# Mutating a minibinder against arsenate reductase

The target is arsenate reductase from Pseudomonadota.

Target sequence: MNTVIYGIPNCDSVKKARSWFESQDLSYTFIDFRKTAPSPLQVGNWIAAVGEKVLLNKRSTTWKNLSDDDRLKAEKGNALALLVAHPTLIKRPVLEHEGATTVGFNATDYATKFGR

Starting binder sequence: MSFREEVRREYRRLMRERLPMFKEAFMMEVEEQYPNGGKPPTPEEMEEIKRLFREQLAQFLRVVLNAAIRRVRARRRQ

Modelled complex:
Amino acid sequence: MNTVIYGIPNCDSVKKARSWFESQDLSYTFIDFRKTAPSPLQVGNWIAAVGEKVLLNKRSTTWKNLSDDDRLKAEKGNALALLVAHPTLIKRPVLEHEGATTVGFNATDYATKFGR
Amino acid sequence: MSFREEVRREYRRLMRERLPMFKEAFMMEVEEQYPNGGKPPTPEEMEEIKRLFREQLAQFLRVVLNAAIRRVRARRRQ
């Protein structure tokens, strides 16, 4: 079973998640959103897992620079196309492990998931 | 209400919310993989699309079930 962490390497939450895995001697694959954009099905599956409100990063510069029209569409629950077009709007890190998806780093949740 | 009943209720709720989005994501993926410029898929392409749909629907159903379980567990920890 593969464990995959998606995000941007310089993001504090992504650094914390990767450091946690390394501290636990757990293997993982890291995928940089900027180098390998997620597919529509992949984003769709993340929305299905956690919901678009959880997945959407409204603190990003990308969100702040969106047109009012794009921001309105996202707030009305039409975030799929926006997240596909702008992966930096995706909250980081996204963790995939054994068919489960989580978003953001939470050490307690990670410890429970990996039996620690 | 039992844990199983609570999960079943949450699962139905999430399915109602998220199935339309799954269909949209699937169609976007098909358009990316089979950019036919308005022409219908060939019979061979159609079989590939049907196989992809079956596989992705199965995965979507597992994902929503897992999400329902996680949400019920989180509520019970309150």

All structures and binding outcomes here are computed predictions, not measurements.

## Phe26→Ala

In our computational screen, Phe26→Ala is predicted to weaken binding. Phe26, on the binder's first helix, rests against target Leu41, which alanine hardly reaches. Binder Phe22 and Ala25 pick up contact with Leu41, but apparently cannot make up for the missing ring. The starting sequence remains the working design.

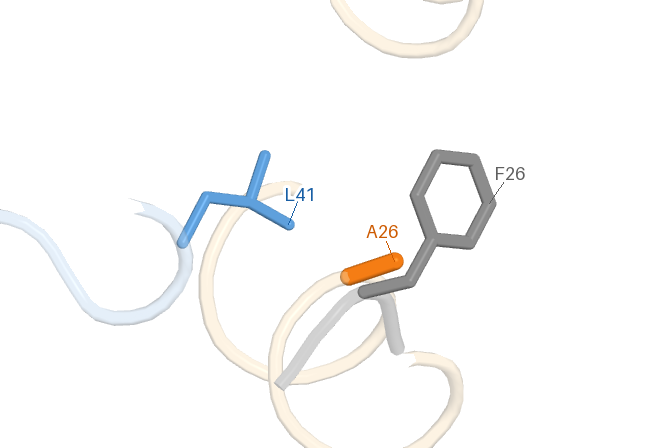
Phe26→Ala beside target Leu41, with the old side chain gray, the new one orange and the target blue. Throughout, dashed lines are the polar contacts of just the one model drawn; the discussion ignores those that don't recur across predictions.

## Met27→Arg + Arg70→Ala

Variant Met27→Arg + Arg70→Ala is computationally annotated as affinity-enhancing. Position 27, on the first helix, makes no lasting target contact as either residue. Arg70, on the second, sits near target Lys113, and alanine removes that pairing of positive charges. Less repulsion is a plausible cause, though neither mutation is tested alone. Both enter the working design.

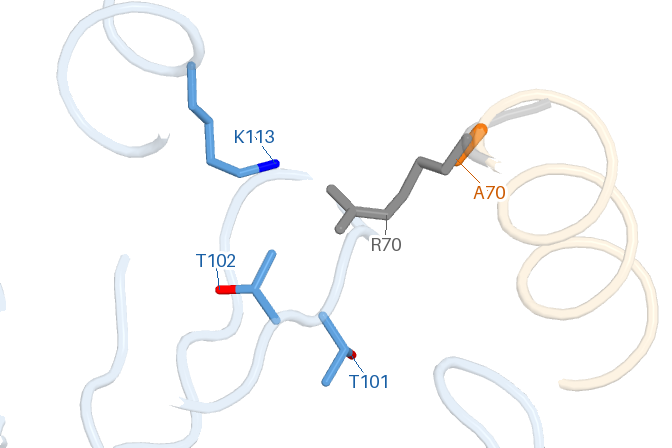
Arg70→Ala with target Thr101, Thr102 and Lys113.

## Glu17→Ala + Gln56→Glu

Under Glu17→Ala + Gln56→Glu, interaction with the target is expected to be essentially unaffected. Position 17, on the first helix, stays out of contact. On the second, Glu56 lies against target Leu41 just as the similarly shaped glutamine does, and binder Phe22 also meets that leucine. Neither mutation is kept.

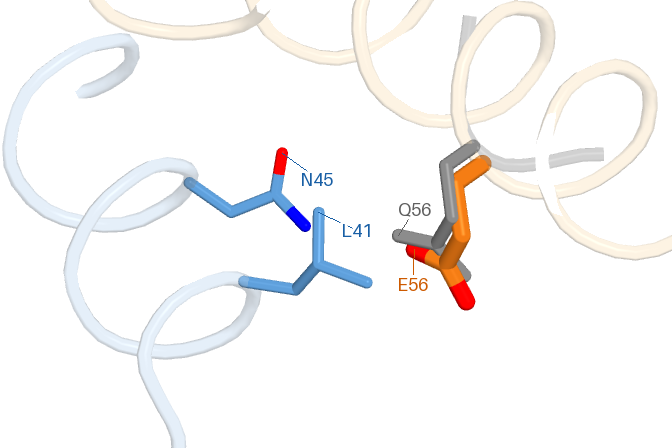
Gln56→Glu with target Leu41 and Asn45.

## Leu52→Pro

Within the binder, Leu52→Pro greatly decreases predicted affinity. Leu52 touches target Leu41, whereas proline does not. Contacts also rearrange elsewhere: binder Phe22 and Phe53 replace Phe26 on Leu41, Gln56 hydrogen-bonds to target Asn45, and Ala67 leaves target Ala49. Proline lacks a backbone amide hydrogen, so it may distort the second helix. The mutation is dropped.

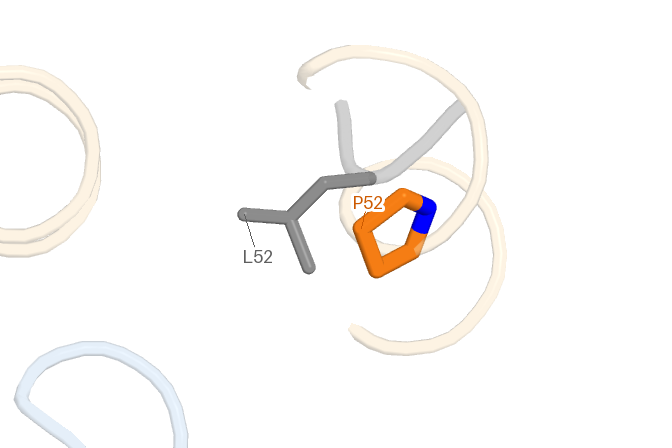
Leu52→Pro, with the old binder laid onto the new pose and no target residue near enough to draw.

## Ala25→Leu + Val64→Phe + Asn66→Met

After Ala25→Leu + Val64→Phe + Asn66→Met, the binder is predicted to bind much more loosely. In the working design, first-helix Ala25 sits against target Leu80, while second-helix Val64 and Asn66 graze target Ala48 and Gly99, respectively. The mutant cannot be placed reliably. Its larger side chains may crowd the interface, but their effects cannot be separated, and none is kept.

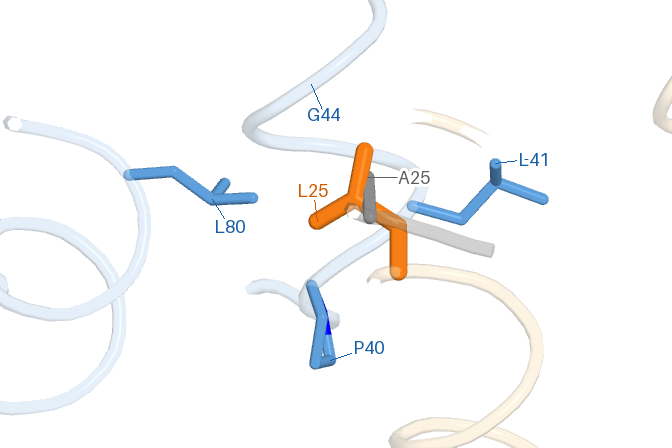
Ala25→Leu with target Pro40, Leu41, Gly44 and Leu80.

## Phe60→Met

The Phe60→Met mutant is modelled as a far weaker binder than the working design. The second-helix ring presses on target Ala48, while methionine only brushes Ala48 and Asn45. Binder Met21 also loses target Gly44 and Ala48, suggesting that the rigid ring supports neighbouring packing better than a flexible chain. Phe60 stays.

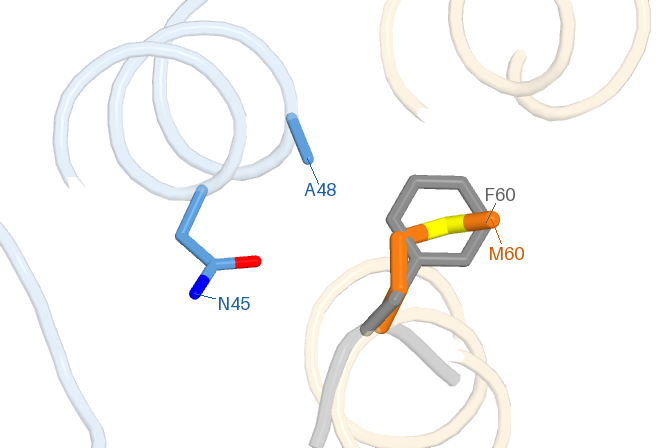
Phe60→Met with target Asn45 and Ala48.

## Gln56→Arg + Val63→Ser

In our screen, Gln56→Arg + Val63→Ser is predicted to weaken binding sharply. Beforehand, these second-helix residues both meet nonpolar surface: Gln56 on target Leu41, and Val63 on target Ala48 and Ala49. No trustworthy pose emerges afterwards. Serine may cover the alanines poorly, or arginine may be ill suited to the space beside the leucine. Both are discarded.

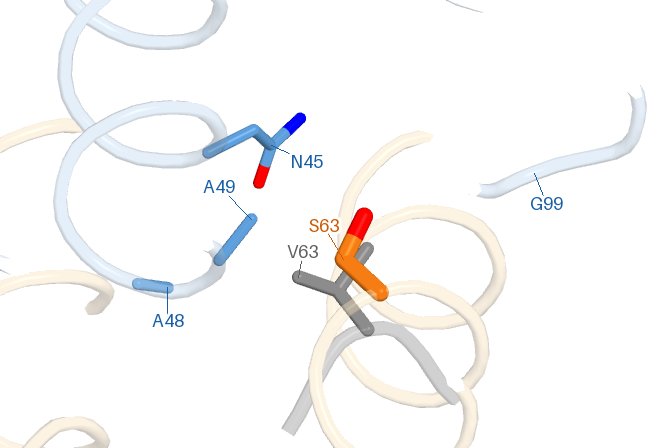
Val63→Ser with target Asn45, Ala48, Ala49 and Gly99.

## Met28→Val + Gln56→Glu + Gln59→Glu

Variant Met28→Val + Gln56→Glu + Gln59→Glu is annotated by prediction as strongly affinity-lowering. First-helix Met28 ordinarily contacts target Pro40, Leu80 and Val84, Gln56 meets target Leu41, and Gln59 skims target Asn45. The mutant's placement is uncertain, so its contacts cannot identify a cause. Gln56→Glu is tolerated in an earlier mutant, which points to the other mutations or the combination, perhaps the negative charges a helical turn apart. The working design stands.

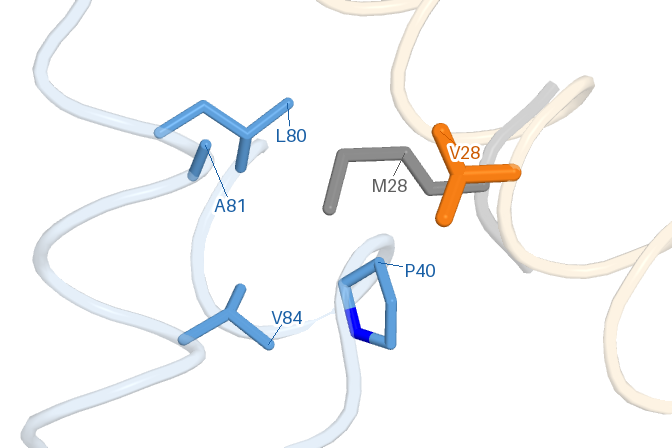
Met28→Val with target Pro40, Leu80, Ala81 and Val84.

## Ala25→Asp + Gln56→Tyr + Gln59→Leu

Under Ala25→Asp + Gln56→Tyr + Gln59→Leu, interaction is expected to be heavily disfavoured. The original residues touch target Leu80, Leu41 and, faintly, Asn45, respectively; the mutant finds no dependable binding arrangement. Burying aspartate beside a leucine could be costly, although the second-helix mutations may contribute too. None carries forward.

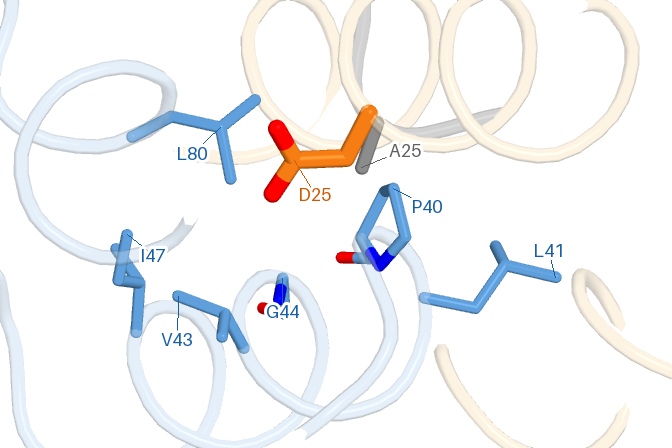
Ala25→Asp laid onto the earlier design's pose, with target residues including Pro40, Leu41, Gly44 and Leu80.

## Glu24→Gln + Glu32→Ile + Asn36→Ser

Within the binder, Glu24→Gln + Glu32→Ile + Asn36→Ser increases computed affinity. On the first helix, Gln24 retains the contact with target Leu80 and adds a hydrogen bond to target Asn78. Ile32 replaces a charged side chain with a nonpolar one against target Pro40. Loop position 36 has no persistent contact either way. The new bond and the better hydrophobic match may both help, but neither is isolated. All three join the working design.

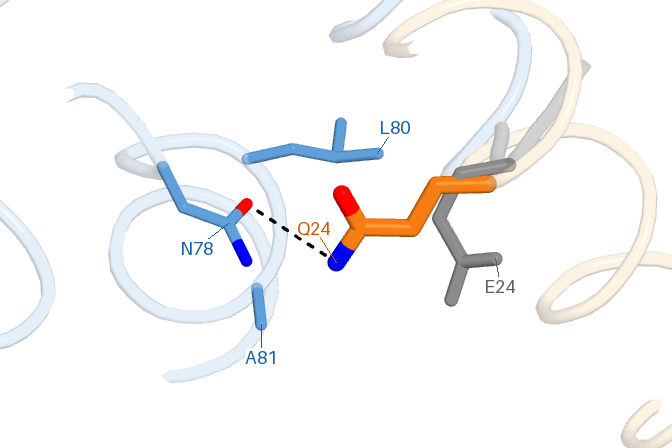
Glu24→Gln with target Asn78, Leu80 and Ala81.

## Met21→Thr + Ile32→Tyr + Gln56→Ile

After Met21→Thr + Ile32→Tyr + Gln56→Ile, the binder is expected to bind more loosely. First-helix Met21 spans target Gly44, Ile47, Ala48 and Leu80, while the shorter threonine reaches only Ile47. Tyr32 and Ile56 still meet target Pro40 and Leu41, but binder Ala25 loses Leu80. The reduced packing may outweigh gains such as a hydrogen bond from binder Arg18 to the target's Ile47 backbone. The set is rejected.

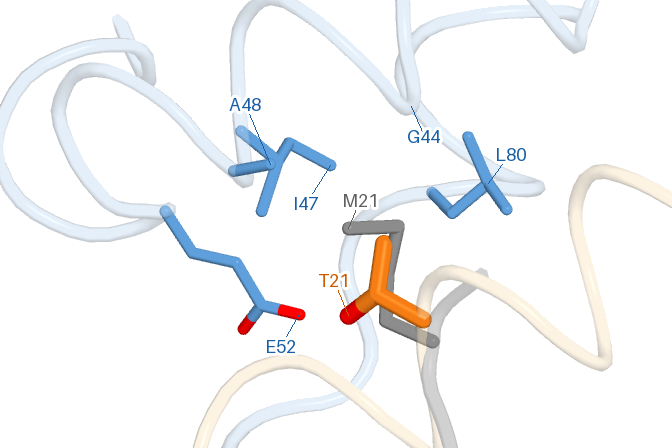
Met21→Thr with target Gly44, Ile47, Ala48, Glu52 and Leu80.

## Arg9→Ala + Glu17→Ala + Leu61→Lys

The Arg9→Ala + Glu17→Ala + Leu61→Lys mutant is about the same as the working design in predicted binding. Positions 9 and 17 on the first helix and 61 on the second have no stable target contact before or after, which probably explains the tolerance. Binder Val63 gains target Asn45 without evident benefit. None is adopted.

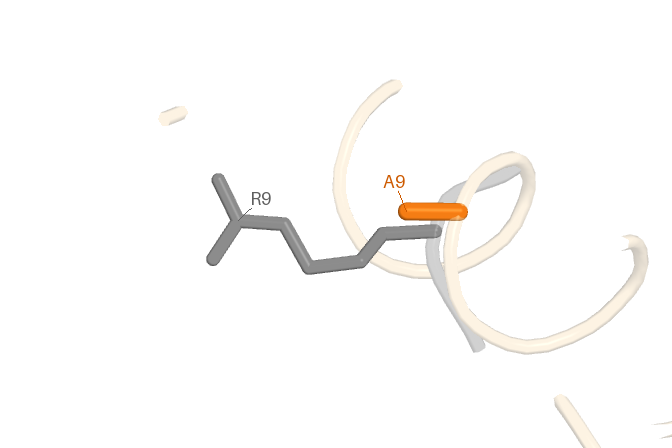
Arg9→Ala, with no target residue close enough to show.

## Arg18→Val + Gln24→Trp + Glu29→Val

Our screen predicts that Arg18→Val + Gln24→Trp + Glu29→Val weakens binding severely. Each original first-helix residue hydrogen-bonds to the target: Arg18 to the Ala48 backbone, Gln24 to Asn78, and Glu29 to the Leu41 backbone. Valine side chains cannot make such bonds, and tryptophan is much bulkier than glutamine. With no reliable pose for the mutant, these remain only possible causes. All three are reverted.

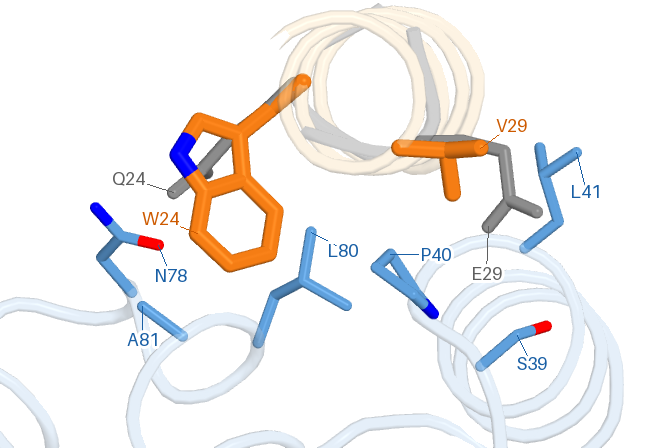
Gln24→Trp + Glu29→Val laid onto the earlier design's pose, with target residues including Pro40, Leu41, Asn78 and Leu80.

## Met28→Asn

Variant Met28→Asn is computationally annotated as strongly affinity-lowering. Met28 lies on a hydrophobic patch formed by target Pro40, Leu80, Ala81 and Val84, and with asparagine the binder has no convincing placement. The patch likely offers a polar amide little in exchange for the water it must shed. Asparagine is not kept.

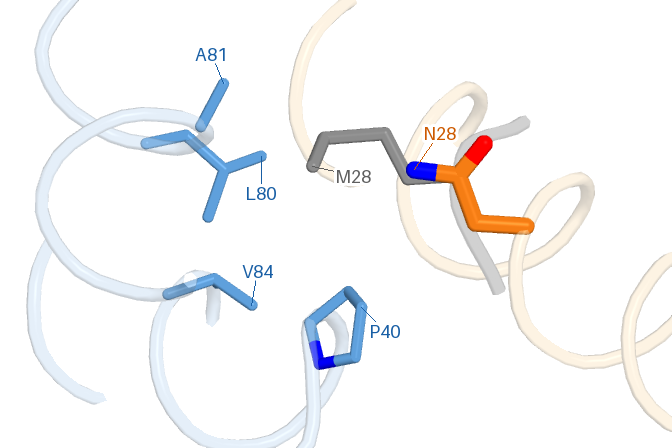
Met28→Asn with target Pro40, Leu80, Ala81 and Val84.

## Arg51→Glu

Under Arg51→Glu, interaction is predicted to be largely unaffected. Neither side chain engages the target consistently from this second-helix position, so even a charge reversal seems to matter little. The working design keeps Arg51.

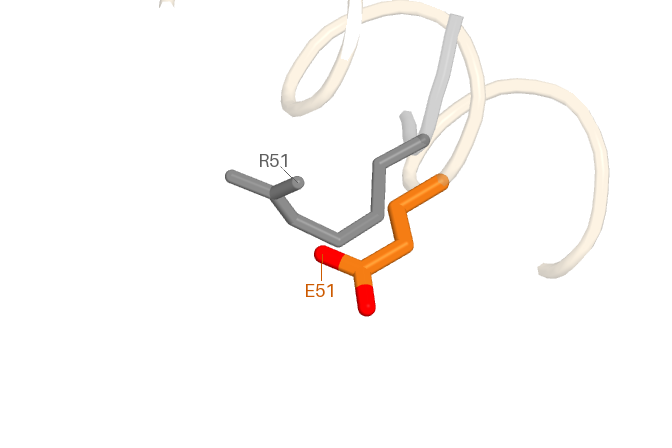
Arg51→Glu, with no target residue within drawing range.

## Met28→Val

Within the binder, Met28→Val increases predicted affinity. Valine holds target Pro40 and Leu80 but gives up Ala81 and Val84, and the pose shifts. Binder Phe22 gains target Leu41, and binder Ala25 and Glu29 gain target Pro40. In exchange, Arg18 loses its hydrogen bond to target Ala48, Met21 leaves that alanine, and Ala25 leaves target Leu80.

A compact, still nonpolar side chain may let the first helix settle against the target's Pro40 and Leu41. The earlier loss with Val28 therefore likely reflects the accompanying glutamates or the different background. The mutation is kept.

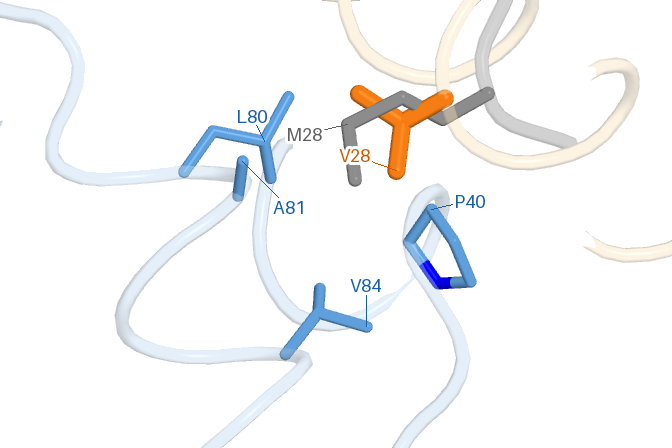
Met28→Val with target Pro40, Leu80, Ala81 and Val84.

## The resulting design and the target's preferences

The best design carries Glu24→Gln + Met27→Arg + Met28→Val + Glu32→Ile + Asn36→Ser + Arg70→Ala. It is predicted to bind far better than the start, with a confidently modelled interface.

Final sequence: MSFREEVRREYRRLMRERLPMFKQAFRVEVEIQYPSGGKPPTPEEMEEIKRLFREQLAQFLRVVLNAAIARVRARRRQ

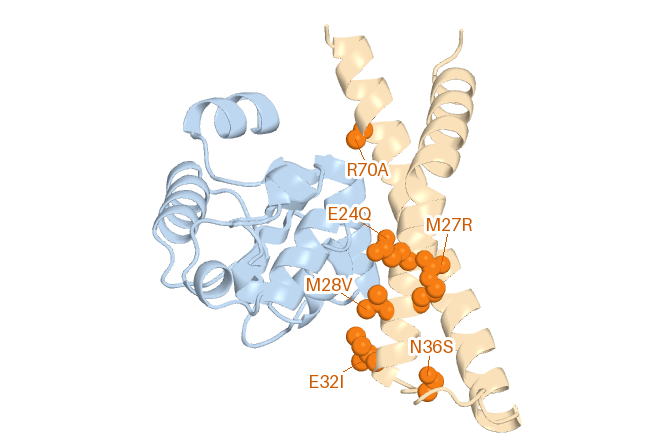
The whole final complex, with the target pale blue, the binder pale orange and side chains that differ from the start as orange spheres.

The predictions favour mostly nonpolar packing around target Pro40, Leu41, Ile47, Ala48 and Leu80. The binder's first helix supplies much of it through a long hydrophobic Met21, aromatic Phe22, small Ala25 and compact Val28, flanked by polar Arg18, Gln24 and Glu29. On the second helix, Gln56 and Gln59 meet target Leu41, Val63 meets target Asn45, and Ala70 meets target Gly99.

Single mutations favour keeping phenylalanine at binder positions 26 and 60, although neither is among the final packing contacts, and avoiding proline at 52 or a polar amide at 28. More tentatively, the combined mutants favour uncharged residues at 24, 32 and 70. They also argue against shortening Met21, adding bulk or charge at 25, making 63 polar, or replacing the polar residues at 18, 24 and 29 together.